Point mutations in an antibody Fv directed at a cyanobacterial DUF29 protein

The target, a DUF29 domain-containing protein from Cyanophyceae: MGNEKKFRVASFLQQIIRHALLLQFWTREREYNQSHWESELVNFQDQLNTYLTASLRKYLEQEFDNIYQKAIRYVRKKTKNQVTFPNTCPYSLEELLDPNWLPPYE

The starting antibody Fv: VH: EVQLVQSGAEVKKPGSSVKVSCKASGYIFRNSIISWVRQAPGQGLEWMGEIVLISDKAYYAQKFQGRVTITADESTSTAYMELSSLRSEDTAVYYCARYSIFSPSPPYWGQGTLVTVSS VL: NFMLTQPHSVSESPGKTVTISCTRSSGSIGSAIVQWYQQRPGSAPTTVIYRNNERPSGVPDRFSGSIDSSSNSASLTISGLKTEDEADYYCQSSDYLLSYEVFGGGTKLTVL

The predicted pose of the binder on its target:
Amino acid sequence: MGNEKKFRVASFLQQIIRHALLLQFWTREREYNQSHWESELVNFQDQLNTYLTASLRKYLEQEFDNIYQKAIRYVRKKTKNQVTFPNTCPYSLEELLDPNWLPPYE
Amino acid sequence: EVQLVQSGAEVKKPGSSVKVSCKASGYIFRNSIISWVRQAPGQGLEWMGEIVLISDKAYYAQKFQGRVTITADESTSTAYMELSSLRSEDTAVYYCARYSIFSPSPPYWGQGTLVTVSS
Amino acid sequence: NFMLTQPHSVSESPGKTVTISCTRSSGSIGSAIVQWYQQRPGSAPTTVIYRNNERPSGVPDRFSGSIDSSSNSASLTISGLKTEDEADYYCQSSDYLLSYEVFGGGTKLTVL
Repeated sequence: MGNEKKFRVASFLQQIIRHALLLQFWTREREYNQSHWESELVNFQDQLNTYLTASLRKYLEQEFDNIYQKAIRYVRKKTKNQVTFPNTCPYSLEELLDPNWLPPYE
Repeated sequence: EVQLVQSGAEVKKPGSSVKVSCKASGYIFRNSIISWVRQAPGQGLEWMGEIVLISDKAYYAQKFQGRVTITADESTSTAYMELSSLRSEDTAVYYCARYSIFSPSPPYWGQGTLVTVSS
Repeated sequence: NFMLTQPHSVSESPGKTVTISCTRSSGSIGSAIVQWYQQRPGSAPTTVIYRNNERPSGVPDRFSGSIDSSSNSASLTISGLKTEDEADYYCQSSDYLLSYEVFGGGTKLTVL
């Protein structure tokens, strides 16, 4: 029972990071997908916030780097390694959890 | 600046209920998790439960399940903890503490509310 | 589900270093974040260490936190002790599975 909530919040955070990375760094595909990716980002933020507790918030802090590494492996495969992504997360957990936040676009 | 101001001390009879308030200022209240912790005289800190404002969900320590109710009123930026069926062992200082959903910063604590249960 | 055990009291002279331990009864100490609170007599607790070893703004760098997997414990270390450090100190950790918080029993620090 408790493990399902941990896996869900970790999965939602990974999805938030994936979409933020695609929005910020995959500029060619952003022209076609921006509205969809922004909608998915907000949706995962809202879902994650539904499950947060003080303990699960701390869990995400502890697991943050591991979750980022999973997200970066996914986006590297999705872009066929044609896009360079930062090796360490360029976003704070505070930013990622805020439904009003969007990554910077260039 | 974050501030948590709690209601004043209370004296209660066994079997009654108490409702302690915790008024927050200096931040967006909806972005808060408000936890309640008590401390009996000469004893340590004991977690009672919390409310997550964005989801409006409360969580309770098993010891207090069925006796404690934690609520919040966004219009007044105030959280409440109600403890029913009071016993002399419930004499304690009751603290609220606030975590931000969006910040990894440490929690801020209210000043505490003494509840004395005596006949 | 687990307990956090602290020494009941510790004492040390001004200018010296003290370490307060926090031992977890079951499961790994490293499986969840440990935080530390200072409580002076008659006052509410304040946070001195969060996220295992981080200091809030305004907490002197003579306060430090650490995790020791081999003893299954966390430690709060206070160097350069001052008389104003005399207080009760509590560790705290979480049960992420059951989503609840656990406090240690507290340690009274006396600065002689």

The site is mostly helical and centres on target residues Asn49 to Gln62, which include a short loop at Leu52 and Thr53. Target residues near the N-terminus (Gly2, Asn3, Lys6) and between Glu94 and Pro99 complete it. At the start, the heavy chain (HC) meets target Asn49, Thr53, Ala54, Arg57 and the patch around Asp98, while the light chain (LC) mainly covers target Ser55, Lys58, Tyr59, Glu61, Gln62 and the N-terminal residues. Numbering is sequential along each chain and follows no antibody scheme.

All structures and outcomes here are computed predictions, and none has been tested by experiment. Each variant adds one mutation to the working design, the best design so far, and is compared with it.

LC G30T, in CDR-L1, scores level with the starting design and is not kept. Glycine and threonine both hydrogen-bond to target Gln62 through their backbone. The added side chain finds no contact of its own, which probably explains why it makes no difference.

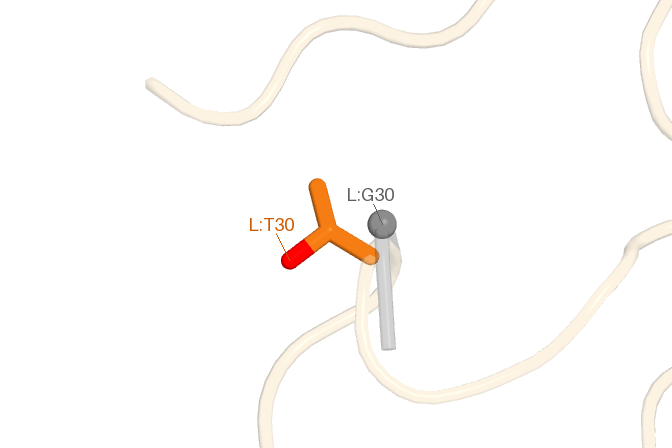
LC G30T, with the old side chain in gray and the new in orange; target residues, blue in these close-ups, are here too distant to be drawn. The close-ups each come from a single predicted structure, whose polar contacts are dashed; the text follows the consensus of the predictions, so the two can differ.

HC K57R, in CDR-H2, leaves the ranking essentially unchanged. The lysine only grazes target Thr50, whereas the arginine donates a hydrogen bond to its backbone. The cost of ordering and desolvating a long, flexible side chain may offset that bond. Lysine stays.

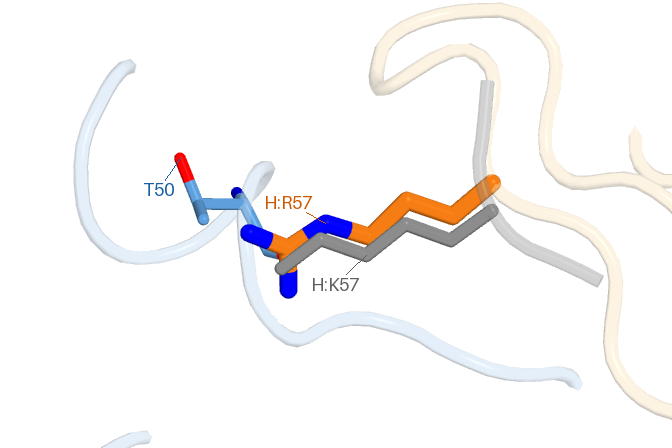
HC K57R beside target Thr50.

With LC Y96Q, in CDR-L3, the variant ranks far lower and is dropped. The tyrosine lies against target Lys6, Ser55, Lys58 and Tyr59 and hydrogen-bonds to Gln62. With glutamine, the Fv can no longer be placed reliably on the target. Glutamine can form hydrogen bonds but has no broad aromatic face, so the loss of ring packing is the likely cause.

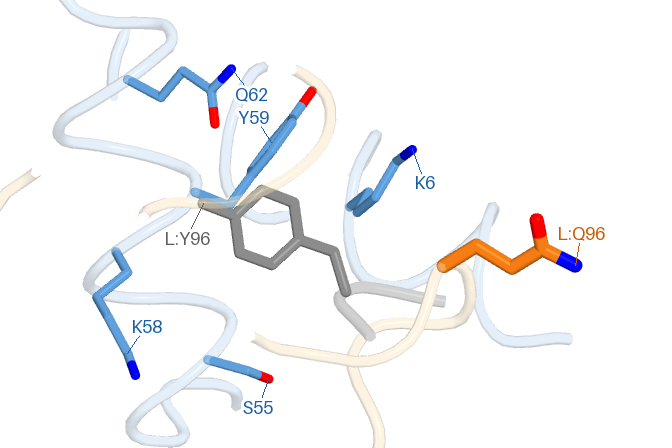
LC Y96Q laid onto the working design's pose, with target Lys6, Ser55, Lys58, Tyr59 and Gln62.

HC S55D, in CDR-H2, is expected to hurt severely. The serine makes only slight contact with target Asn49 and Thr50, yet the aspartate variant yields no dependable model of the complex. Such light contacts do not explain so large a drop. One possibility is that a carboxylate is poorly tolerated near the target's backbone carbonyls. Serine is retained.

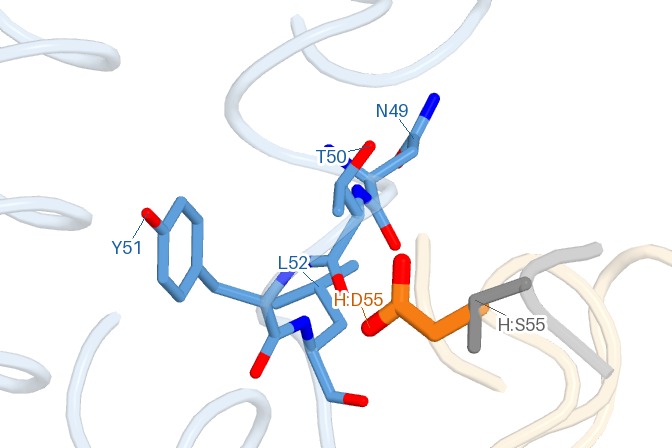
HC S55D laid onto the working design's pose, with target Asn49, Thr50, Tyr51 and Leu52.

LC L97D, in CDR-L3, scores above the working design and is carried forward. The leucine rests against target Gly2 and Asn3. Aspartate keeps both contacts and adds a salt bridge to target Lys6. An acidic side chain appears to suit this polar, positively charged spot better than a hydrophobic one.

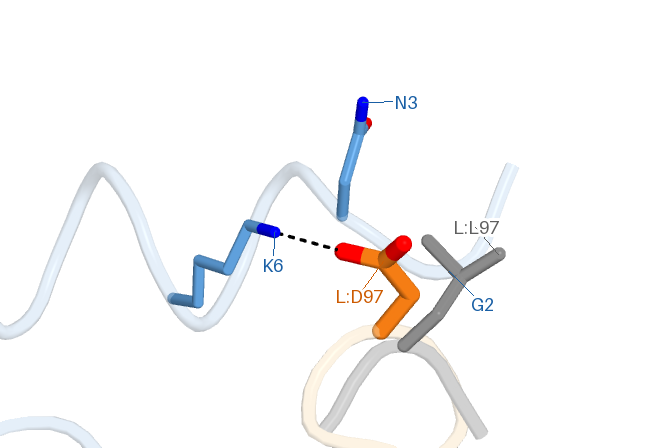
LC L97D with target Gly2, Asn3 and Lys6.

HC I101L, in CDR-H3, is neutral, and isoleucine remains. Both isomers sit against target Leu52 and form a backbone hydrogen bond to target Arg57. Moving the branch point of the side chain seems to matter little while these contacts hold.

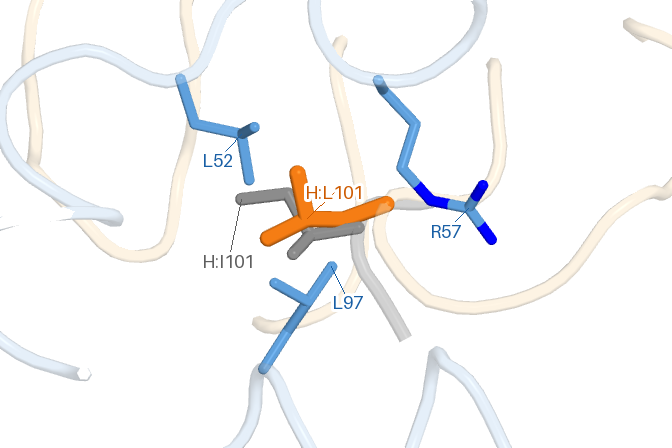
HC I101L with target Leu52, Arg57 and Leu97.

The variant carrying LC I33L, in CDR-L1, ranks higher and becomes the working design. Like isoleucine, leucine packs against target Lys58 and Gln62 and hydrogen-bonds to Gln62 through its backbone. Elsewhere, HC Tyr99 gains packing against target Ala54. The local contacts do not account for the improvement, although leucine's different shape may let the Fv settle more closely on the helix.

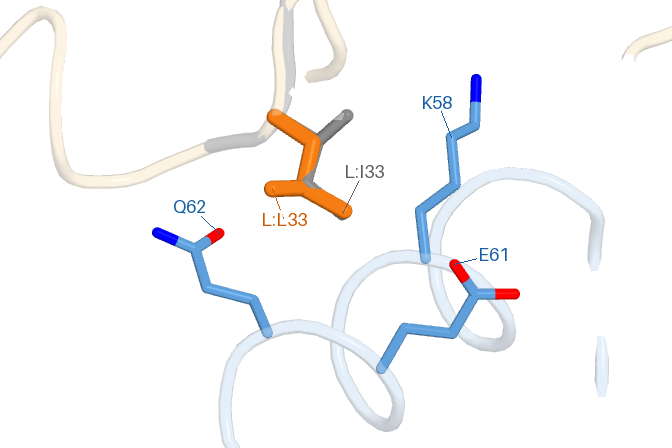
LC I33L with target Lys58, Glu61 and Gln62.

HC E50L, in CDR-H2, scores far below the working design and is discarded. The glutamate hydrogen-bonds to the backbone of target Ala54, at the start of a helix, and the leucine variant has no trustworthy docked arrangement. Backbone NH groups in the first turn of a helix lack partners within it, so they pair well with a carboxylate. Leucine cannot accept such a bond, which plausibly underlies the drop.

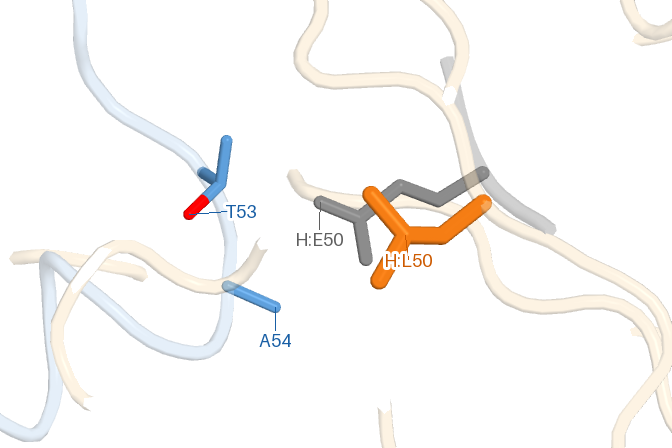
HC E50L laid onto the working design's pose, with target Thr53 and Ala54.

LC S31G, in CDR-L1, is expected neither to help nor to hurt. Serine and glycine each just brush target Gln62, so removing the side chain appears to cost the interface nothing. The working design keeps serine.

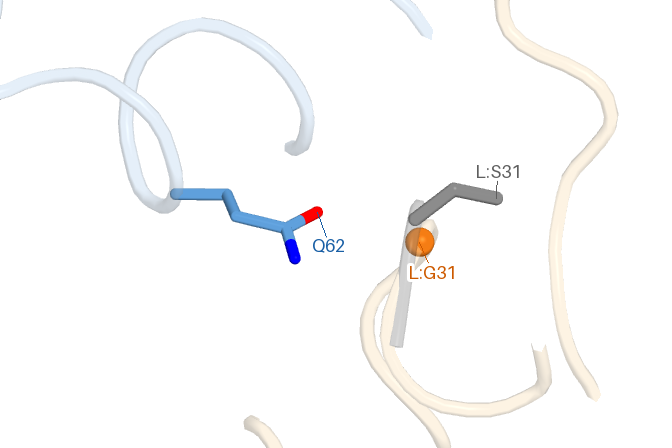
LC S31G beside target Gln62.

HC S100P, in CDR-H3, is expected to help, and it joins the working design. Either residue makes only marginal contact with target Arg57, and HC Ile33 loses its packing against target Thr53, so the contacts offer no explanation. Proline restricts backbone rotation and may hold the loop in a shape that suits the target.

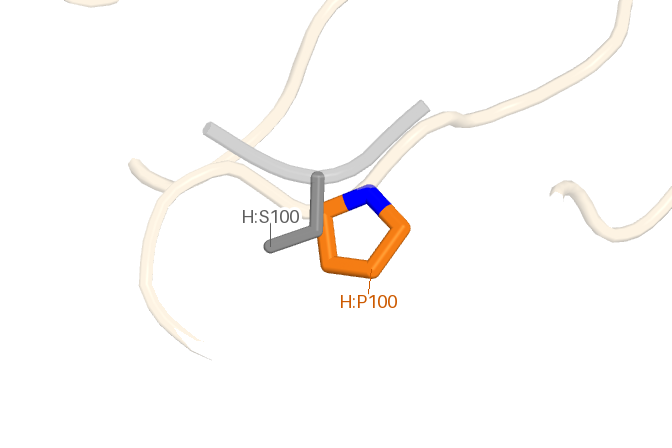
HC S100P, with no target residue near enough to be drawn.

LC E101D, in CDR-L3, ranks much lower, so glutamate stays. The glutamate both hydrogen-bonds to the backbone of target Ser55 and forms a salt bridge with target Lys58. Aspartate, one methylene shorter, keeps only the salt bridge. The backbone hydrogen bond from HC Ser103 to target Arg57 also disappears. The position seems to need the reach of glutamate as well as its charge.

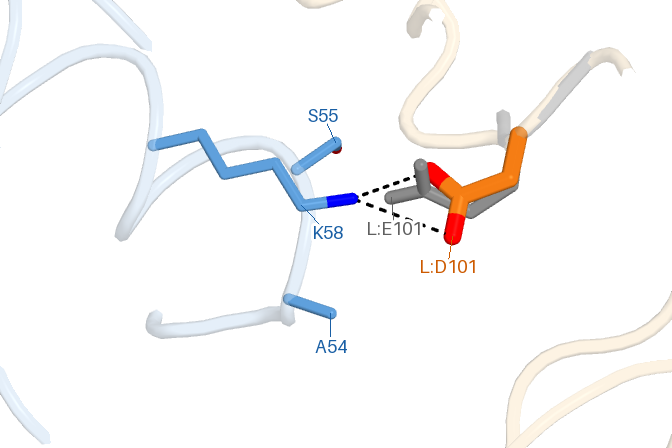
LC E101D with target Ala54, Ser55 and Lys58.

HC I54S, in CDR-H2, scores below the working design and is set aside. Isoleucine packs against target Asn49, which the smaller serine scarcely reaches. Although asparagine is polar, it still offers a surface for packing, and leaving that surface uncovered probably accounts for the decline.

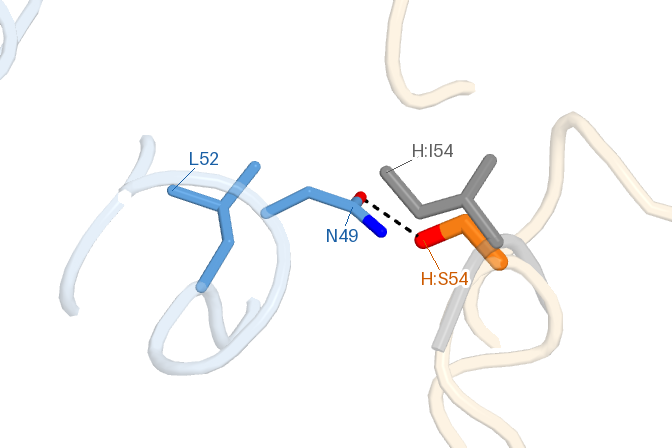
HC I54S with target Asn49 and Leu52.

LC S94Q, in CDR-L3, is expected to hurt and is not adopted. Serine sits against target Ser55. Glutamine keeps that contact and also packs against and hydrogen-bonds to target Lys58, so the contacts alone would suggest a gain. The larger side chain may be strained, or may crowd a lysine that is already paired with LC Glu101.

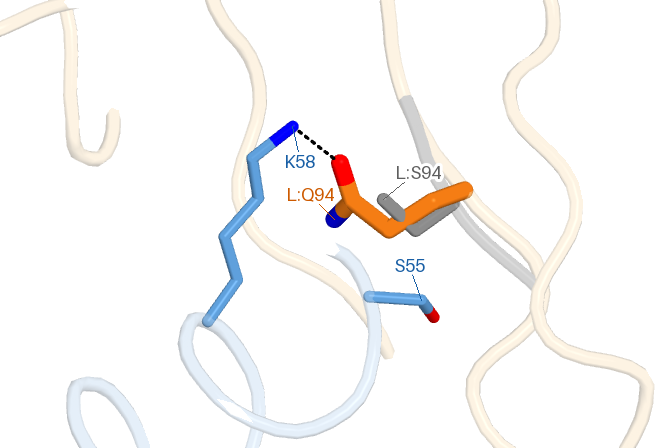
LC S94Q with target Ser55 and Lys58.

LC R51S, in CDR-L2, ranks on a par with the working design, which keeps arginine. Although the arginine forms a salt bridge with target Glu61 in the starting model, it hardly meets that residue in the current one. Serine hydrogen-bonds to Glu61, while HC Ser103 loses its backbone bond to target Arg57. These changes may cancel, or both contacts may be minor.

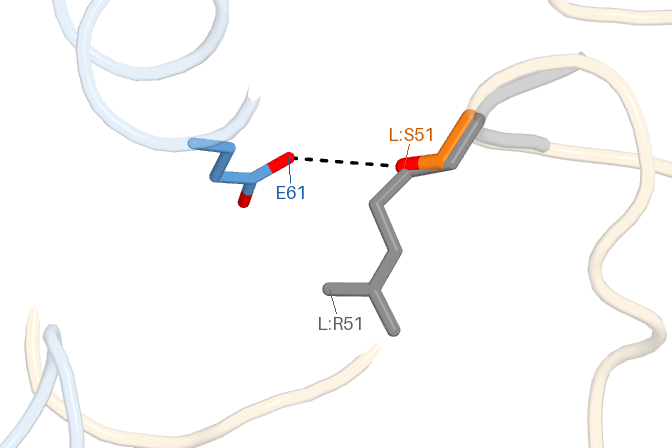
LC R51S beside target Glu61.

With HC V52N, in CDR-H2, the variant scores above the working design and replaces it. Valine only skims target Leu52 and Thr53, whereas asparagine hydrogen-bonds to the backbone of target Asn49 and Leu52. Nearby, HC Ile33 gains packing against target Leu52 and Thr53, and HC Glu50 against Thr53. Hydrogen bonds are lost between HC Lys57 and the target Thr50 backbone, and between LC Ser99 and target Thr53. The exchange is probably favorable because the short amide satisfies exposed backbone where the target's helix gives way to a loop.

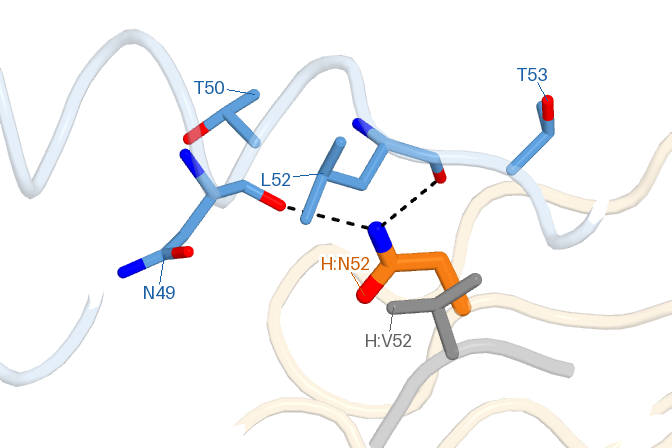
HC V52N with target Asn49, Thr50, Leu52 and Thr53.

LC S99A, in CDR-L3, produces no appreciable change in rank and is not kept. Serine lies against target Thr53, while alanine has only glancing contact with Thr53 and Ser55. LC Glu101 gains packing against target Ser55, and HC Ile33 loses it against target Leu52. The serine hydroxyl makes no hydrogen bond to the target at this stage, which may be why it is dispensable.

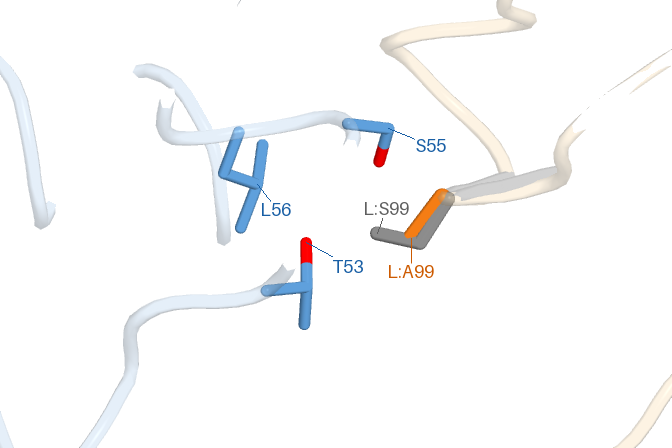
LC S99A with target Thr53, Ser55 and Leu56.

HC E50R, in CDR-H2, ranks far lower, and glutamate is retained. The glutamate now packs against target Thr53 as well as bonding to the Ala54 backbone. With arginine, the prediction does not settle on a credible complex. Arginine is long and polar, but its side chain, like that of leucine, cannot accept a hydrogen bond from a backbone NH. Both results fit a need for an acceptor here, and arginine's bulk and positive charge may add to the mismatch.

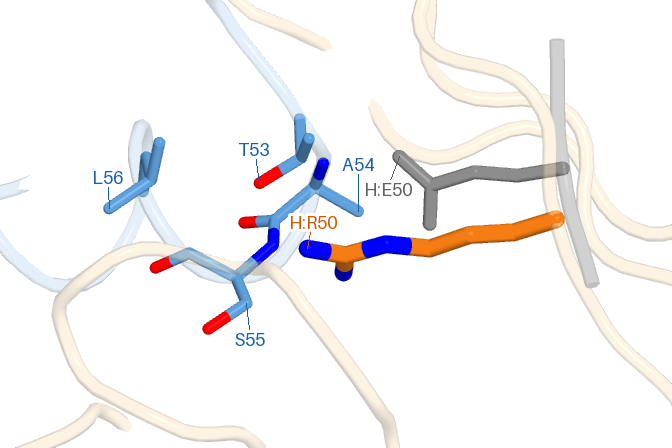
HC E50R laid onto the working design's pose, with target Thr53, Ala54, Ser55 and Leu56.

LC Y96F, in CDR-L3, scores below the working design, so tyrosine stays. Phenylalanine preserves the packing against target Ser55, Lys58 and Tyr59 and also rests on Gln62, but lacks the hydroxyl to hydrogen-bond to it. In CDR-L1, backbone bonding to target Gln62 shifts from LC Gly30 to LC Ser31 and Ala32, and LC Leu33 and Gln35 lose their packing against target Lys58. The decline is milder than with glutamine, suggesting that the ring provides the main support and the hydroxyl refines the fit.

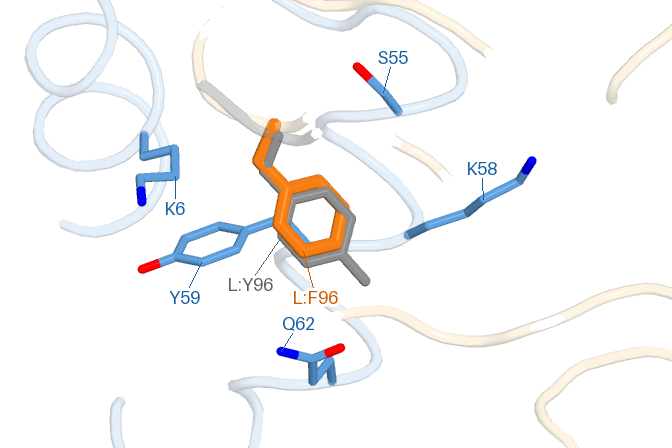
LC Y96F with target Lys6, Ser55, Lys58, Tyr59 and Gln62.

The best design overall combines LC L97D, LC I33L, HC S100P and HC V52N. It ranks far higher than the starting Fv, and its interface is predicted with confidence.

Its sequence: VH: EVQLVQSGAEVKKPGSSVKVSCKASGYIFRNSIISWVRQAPGQGLEWMGEINLISDKAYYAQKFQGRVTITADESTSTAYMELSSLRSEDTAVYYCARYPIFSPSPPYWGQGTLVTVSS VL: NFMLTQPHSVSESPGKTVTISCTRSSGSIGSALVQWYQQRPGSAPTTVIYRNNERPSGVPDRFSGSIDSSSNSASLTISGLKTEDEADYYCQSSDYDLSYEVFGGGTKLTVL

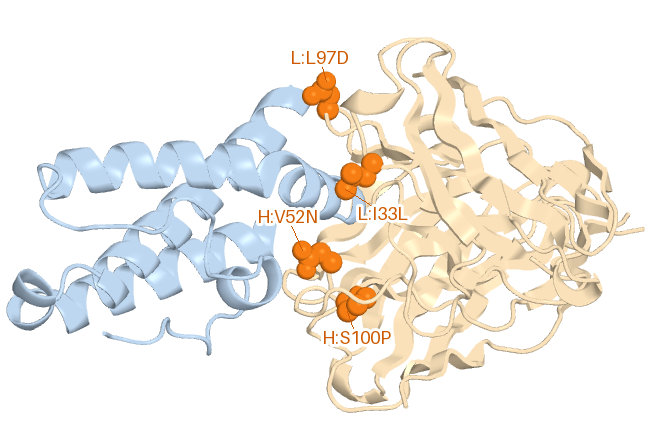
The final complex, with the target in pale blue, the Fv in pale orange and the side chains that differ from the start as orange spheres.

The predictions favor a binder that satisfies the target's exposed backbone from Asn49 to Ser55. Glutamates at HC 50 and LC 101 bond to the backbone of target Ala54 and Ser55, respectively, and the latter also pairs with target Lys58. Asparagine at HC 52 engages the backbone of target Asn49 and Leu52. A small, neutral serine suits HC 55, where it bonds to the target Thr50 backbone in the final model.

Around this polar core, the predictions favor tyrosine at LC 96, for both its ring and its hydroxyl, and an aspartate at LC 97 facing target Lys6. They also prefer leucine at LC 33 against target Lys58 and Gln62, hydrophobic bulk at HC 54 over target Asn49, and proline at HC 100, possibly for loop shape. HC Phe102 covers target Leu97 to Pro99, although no variant tests its contribution. LC 30, 31, 51 and 99 and HC 57 and 101 each tolerate the one substitution tried.

The changes expected to hurt most are replacing HC Glu50 with a hydrophobic or basic residue, shortening LC Glu101, removing the ring at LC 96 and placing an acid at HC 55. Enlarging LC Ser94, shrinking HC Ile54 and removing the hydroxyl of LC Tyr96 carry lesser but clear penalties. Extra contacts alone do not raise the rank, and the predictions favor side chains whose length and hydrogen-bonding groups match the part of the target they face.